The target was a RidA family protein.

Target sequence: MSSNTKYLRGPFDWARNLEYSQAVKTQGLVFVSGQYGAGSEGEVVSDDFREQTIATFENLKKVLQASGSDFSKVVQMKCYILDGADYPIFKEVRRSFMPEGVSPASVVMCVPAFAFKGMKIEVEAVAEV

Starting minibinder sequence: SNMTEDEIRYAIFQILKQFDMSKLNDEKIERIKEKAKERGLDVDVELIEKARGDDDNYYVIKIIAKTPNLSATFKIKVFLD

Every structure and binding outcome below was computed, not measured.

## Variant 1

D55→E lengthened a binder loop residue that grazed target K91. Scored the variant; predicted verdict: inconsequential. Glutamate also only grazed K91, so the extra reach apparently added nothing. The starting design remained the incumbent.

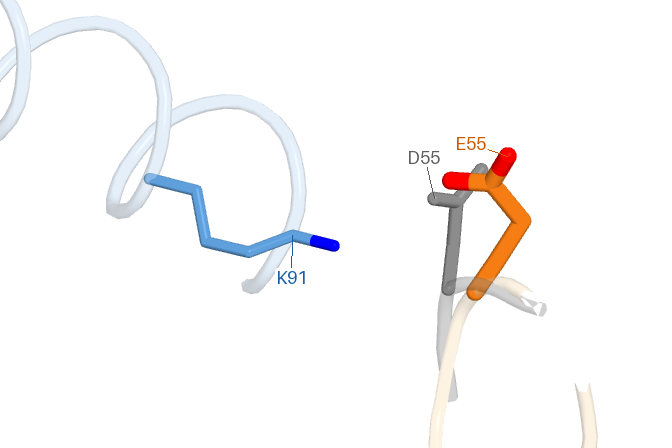
D55→E beside target K91, with the old side chain gray, the new one orange and the target blue. Throughout, dashed lines are the polar contacts of just the one model drawn; the discussion ignores those that don't recur across predictions.

## Variant 2

Y10→F removed a hydroxyl in helix 1, against target F114 and A115. K77→R changed a strand 3 residue that touched target C110 and paired with its backbone. With both, the binder was predicted to bind just as tightly, and neither was kept. The contacts persisted, probably because they needed neither the hydroxyl nor lysine specifically.

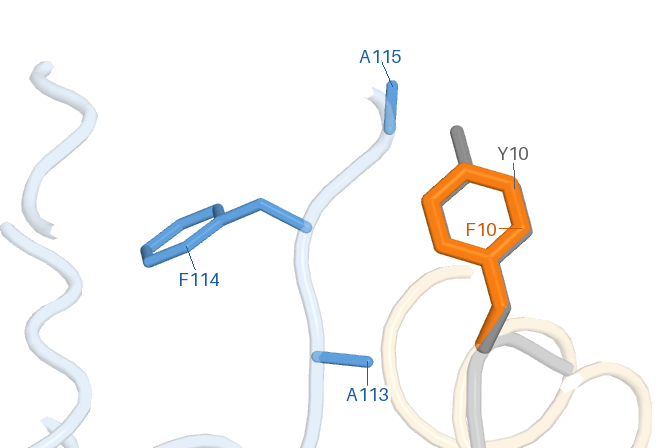
Y10→F with target A113, F114 and A115.

## Variant 3

F13→H altered a helix 1 ring lying against target Y80, V111 and F114; F19→Y altered a loop residue brushing target K78. Note on the pair: predicted binding went down, and the incumbent stood. H13 kept its neighbours and hydrogen-bonded to target E122, while Y19 made a backbone hydrogen bond with K78. Polar histidine may have suited this largely hydrophobic patch poorly, though it was not tested alone.

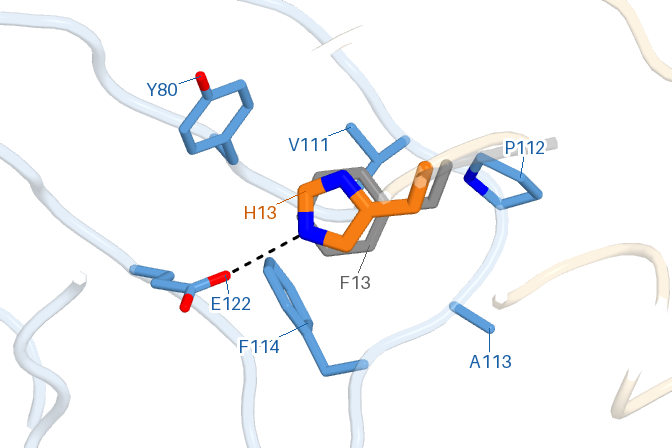
F13→H among target Y80, V111, F114 and E122.

## Variant 4

I15→V trimmed a helix 1 residue with no lasting target contact. Scored the variant; predicted verdict: beneficial. It became the incumbent. Valine also stayed off the target, so contacts did not explain the gain.

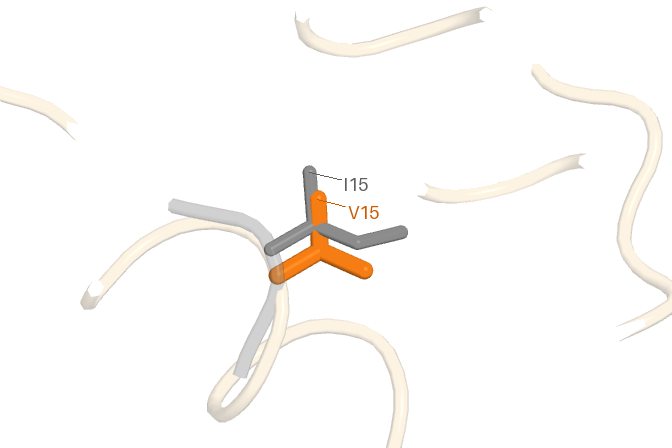
I15→V, with no target residue near enough to draw.

## Variant 5

Y10→V, F19→M and I76→F came together. Y10 had rested on target F114 and A115, F19 had brushed K78, and I76 in strand 3 had covered M109 and P112. With these mutations, the modelled binder bound less tightly, and they were dropped.

V10 disengaged, F76 held only target P112, and binder S22 left V107. M19 gained a backbone hydrogen bond with target K78, and binder D81 settled against S106. Lost hydrophobic packing plausibly outweighed these additions.

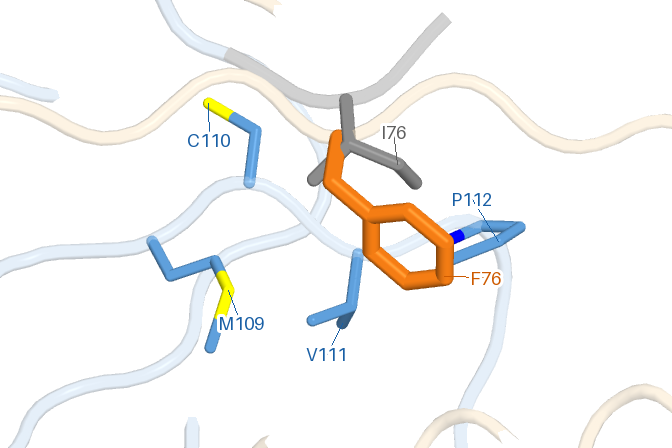
I76→F beside target M109 through P112.

## Variant 6

K17→F, K77→R and D81→F were combined. K17 in helix 1 had lain on target Y80 and formed salt bridges with E122 and E124. K77 had paired with target C110. The terminal D81 had hydrogen-bonded to target Y87 and S106 and formed a salt bridge with R94.

Note on the set: predicted binding fell sharply, and the incumbent stood. No reliable binding arrangement emerged. Since K77→R had been tolerated earlier, the likelier cause was placing nonpolar rings against charged partners, at either or both sites.

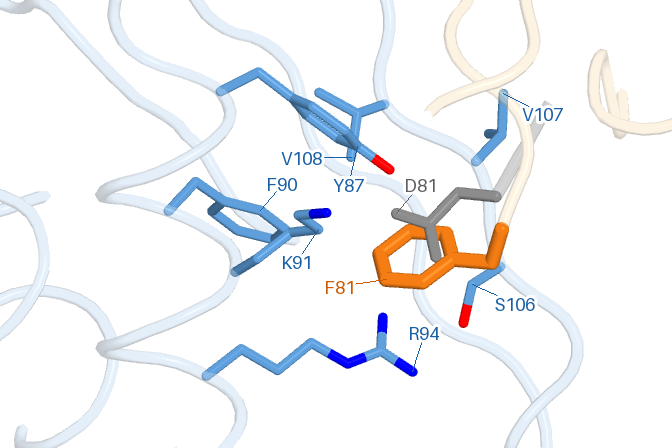
D81→F with target Y87, R94 and S106.

## Variant 7

F19→L and F74→M (strand 3) replaced rings that skimmed target K78 and P112, respectively, while I76→F changed the residue over M109 and P112. Scored the variant; predicted verdict: inconsequential, so it was not kept.

L19 still skimmed K78 and M74 disengaged, but F76 retained target M109 and P112 and added V111. Binder K17 gained a backbone hydrogen bond with K78, while S22 and D81 lost packing on target V107 and Y87. A ring at 76 seemed tolerable here, perhaps because M109 stayed covered.

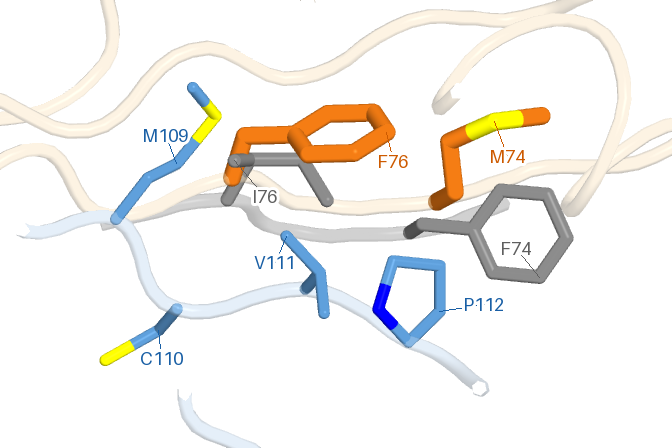
I76→F and F74→M with target M109 through P112.

## Variant 8

R9→M changed a helix 1 residue resting on target P112, and I76→F again changed the one over M109 and P112. With the pair, the binder was expected to bind less tightly; the incumbent stood. M9 added target A113, but F76 traded M109 for V111, and binder Y10 lost F114 and A115. Those losses offered a plausible reason without singling out either mutation.

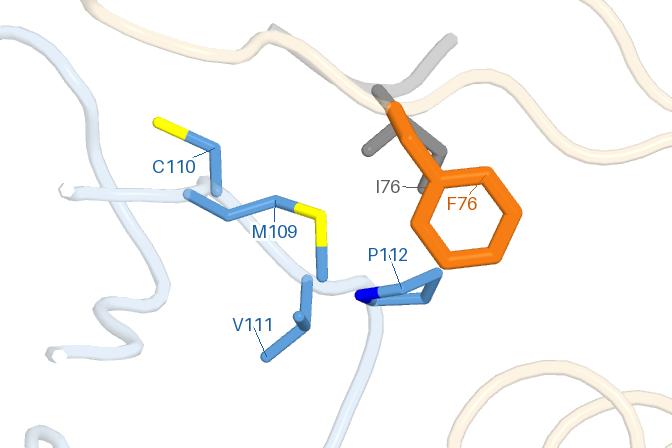
I76→F near target M109, V111 and P112.

## Variant 9

F74→N replaced the ring skimming target P112, and D81→S shortened the residue engaging target Y87, R94 and S106. Note on the pair: predicted binding stayed put, as did the incumbent.

N74 lay against P112, and S81 hydrogen-bonded to R94 and S106. Binder D56 picked up a hydrogen bond to target Y87, and Y10 reached A113. The rearranged polar network may have offset the lost salt bridge.

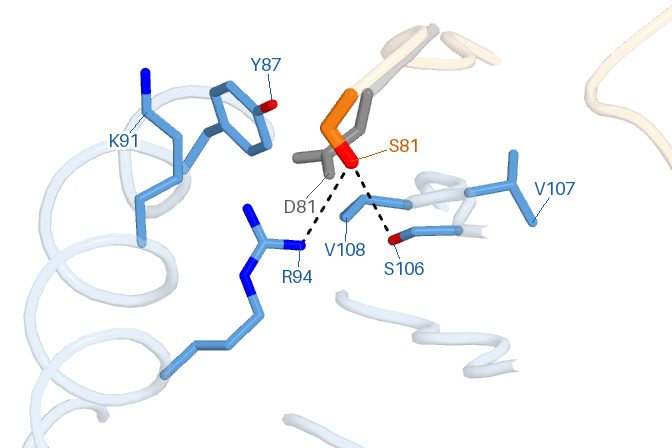
D81→S with target Y87, R94 and S106.

## Variant 10

R9→T shortened the residue on target P112, and M21→F enlarged a loop residue on target M109. Scored the variant; predicted verdict: detrimental, and it was discarded. Both contacts survived, but binder Y10 lost target F114 and S22 lost V107, suggesting that the new shapes displaced their neighbours.

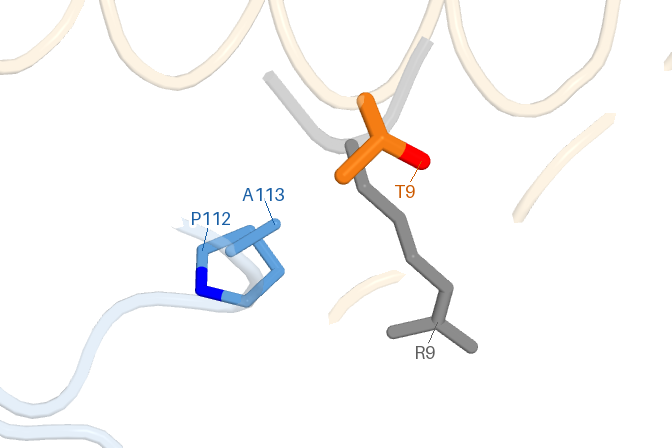
R9→T beside target P112 and A113.

## Variant 11

I29→A in helix 2 and K66→R in strand 2 changed residues without persistent target contacts. With both, the binder was predicted to bind more tightly, and they joined V15 in the incumbent. Neither new residue engaged the target, so any effect was presumably indirect.

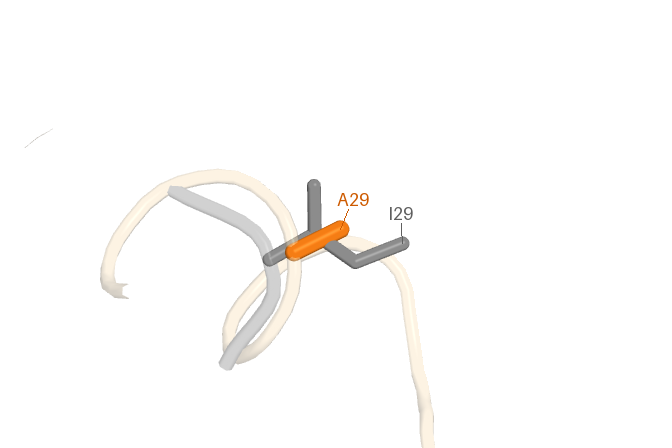
I29→A, with no target residue within drawing range.

## Variant 12

R9→Q alone removed the charge from the residue on target P112. Note on R9→Q: predicted binding dropped steeply, so arginine stayed. Glutamine still touched P112 and binder F79 gained target C110, but binder I12 lost P112 and F13 lost E122. Arginine's length or charge may have helped seat helix 1, consistent with the setbacks in variants carrying methionine or threonine here.

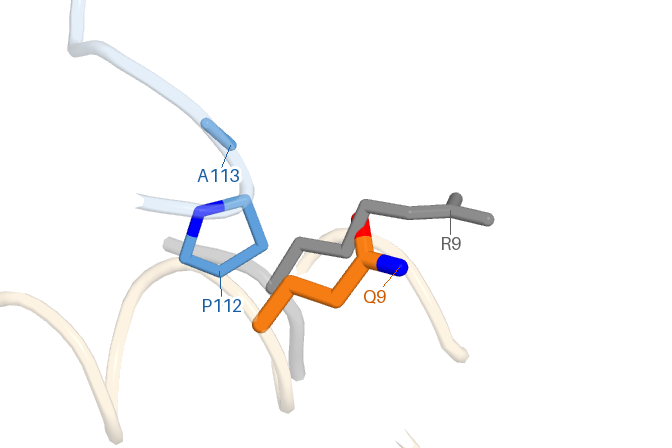
R9→Q beside target P112 and A113.

## Variant 13

M3→L, K23→V and D56→E all fell in loops. Only D56 had engaged the target, touching Y87 and forming a salt bridge with K91. Scored the variant; predicted verdict: inconsequential, and nothing was carried forward. E56 kept Y87 but lost the salt bridge, which therefore seemed to contribute little.

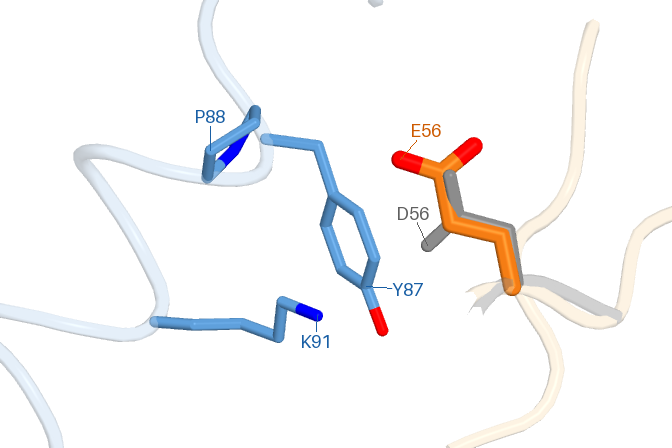
D56→E with target Y87, P88 and K91.

## Variant 14

Q14→L in helix 1, Y58→W in strand 2 and K75→D in strand 3 replaced residues with no stable hold on the target. With these, the modelled binder bound more tightly, and all entered the incumbent. The replacements made no lasting contacts either, leaving the gain unexplained and no single mutation to credit.

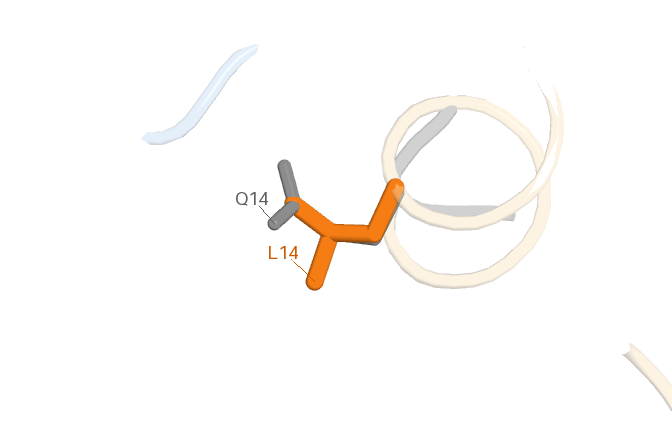
Q14→L, with no target residue close enough to show.

## Variant 15

R31→Q and R39→Y in helix 2 accompanied A51→K in strand 1, all outside the interface. Note on the set: predicted binding stayed put, and the incumbent stood. The new side chains also missed the target, probably explaining the tolerance.

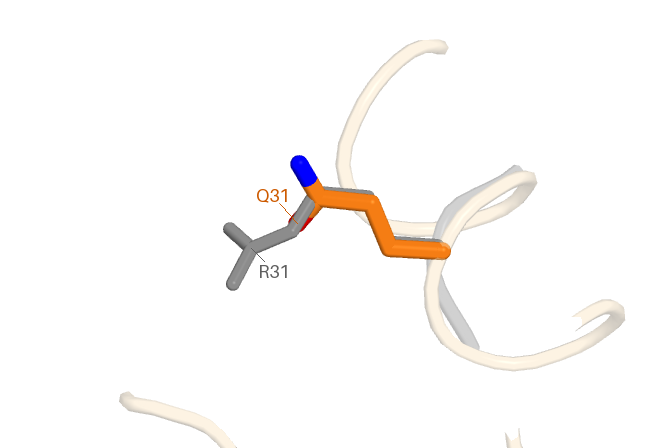
R31→Q, too far from the target for any of its residues to appear.

## Variant 16

F13→V removed the ring against target Y80, V111, F114 and E122; I76→M changed the residue over target M109 and P112. Scored the variant; predicted verdict: detrimental, so it was dropped.

V13 reached only V111 and P112. Binder I12 lost P112, and K17 lost its bonds with target K78 and E124. Binder M76, Y10 and F79 added target V111, A113 and C110, respectively. Valine was probably too small to fill the ring's space, although M76 may have contributed.

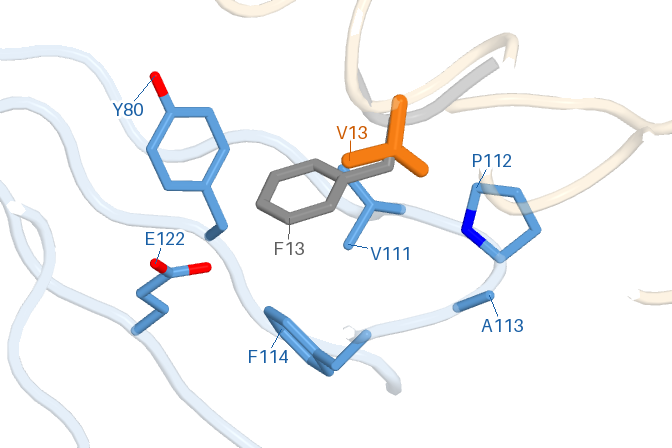
F13→V among target Y80, V111, F114 and E122.

## Variant 17

K17→Y replaced the lysine engaging target K78, Y80, E122 and E124, and V78→L enlarged a strand 3 residue on target M109. With the pair, the binder was predicted to bind far less tightly, and neither was kept. It could not be placed on the target with confidence. As in variant 6, losing the positive charge beside the glutamates was a likely cause, though never isolated.

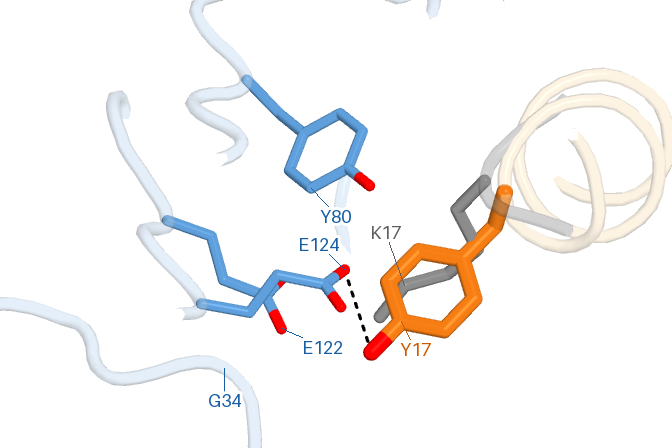
K17→Y with target Y80, E122 and E124.

## Variant 18

F19→L changed a residue that now made a backbone hydrogen bond with target K78. L24→F in a loop and R31→Q changed noncontacting positions. Note on the set: predicted binding stayed put, and the incumbent stood. L19 only brushed K78, F24 and Q31 stayed clear, and binder F13 gained target A113. The hydrogen bond seemed dispensable.

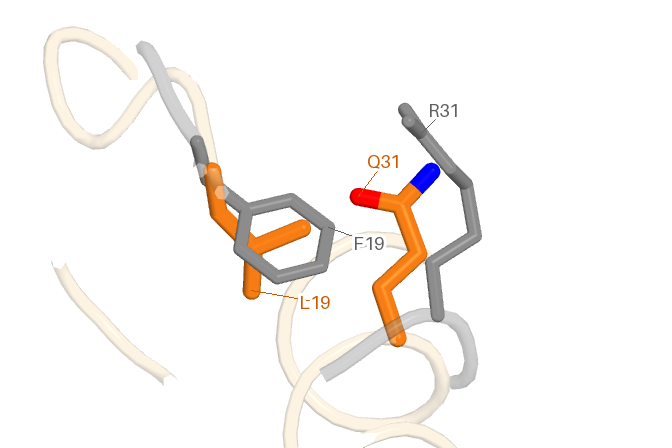
F19→L and R31→Q, with no target residue near enough to draw.

## Final design

Variant 14 was the best overall, with far better predicted binding than the start. It carried Q14→L, I15→V, I29→A, Y58→W, K66→R and K75→D, none in lasting contact with the target.

Final sequence: SNMTEDEIRYAIFLVLKQFDMSKLNDEKAERIKEKAKERGLDVDVELIEKARGDDDNWYVIKIIARTPNLSATFDIKVFLD

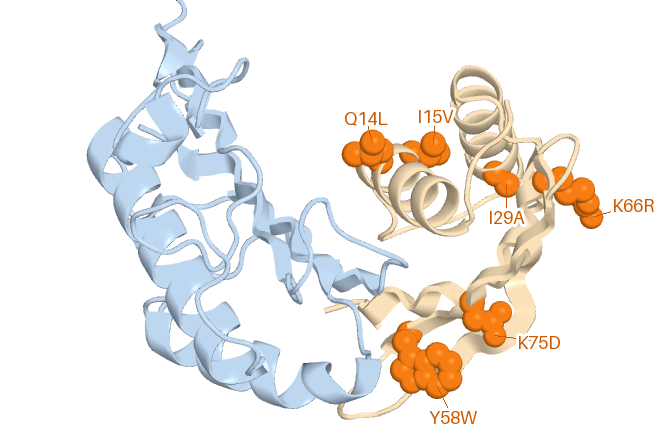
The final complex, with the target pale blue, the binder pale orange and side chains that differ from the start as orange spheres.

## What the predictions favored

The predictions favored a helix and a strand gripping the largely hydrophobic target stretch from V107 to A115. On binder helix 1, that meant arginine at 9 over target P112, an aromatic at 10 against F114 and A115, phenylalanine at 13 among Y80, V111 and F114, and lysine at 17 facing E122 and E124.

Binder K77 and F79 paired backbones with target C110 and V108, while hydrophobic binder residues L16, M21, I76 and V78 surrounded target M109. Position 81 suited a small polar side chain that could bond to target R94 and S106.

Variants fared worse when they replaced binder R9, shrank the residues at 10 or 13, made 13 polar, or put aromatics at 17 or 81, although only R9 was tested alone. Positions 19, 55, 56 and 74 were more forgiving. Overall, the predictions favored preserving the central contacts and varying the scaffold behind them.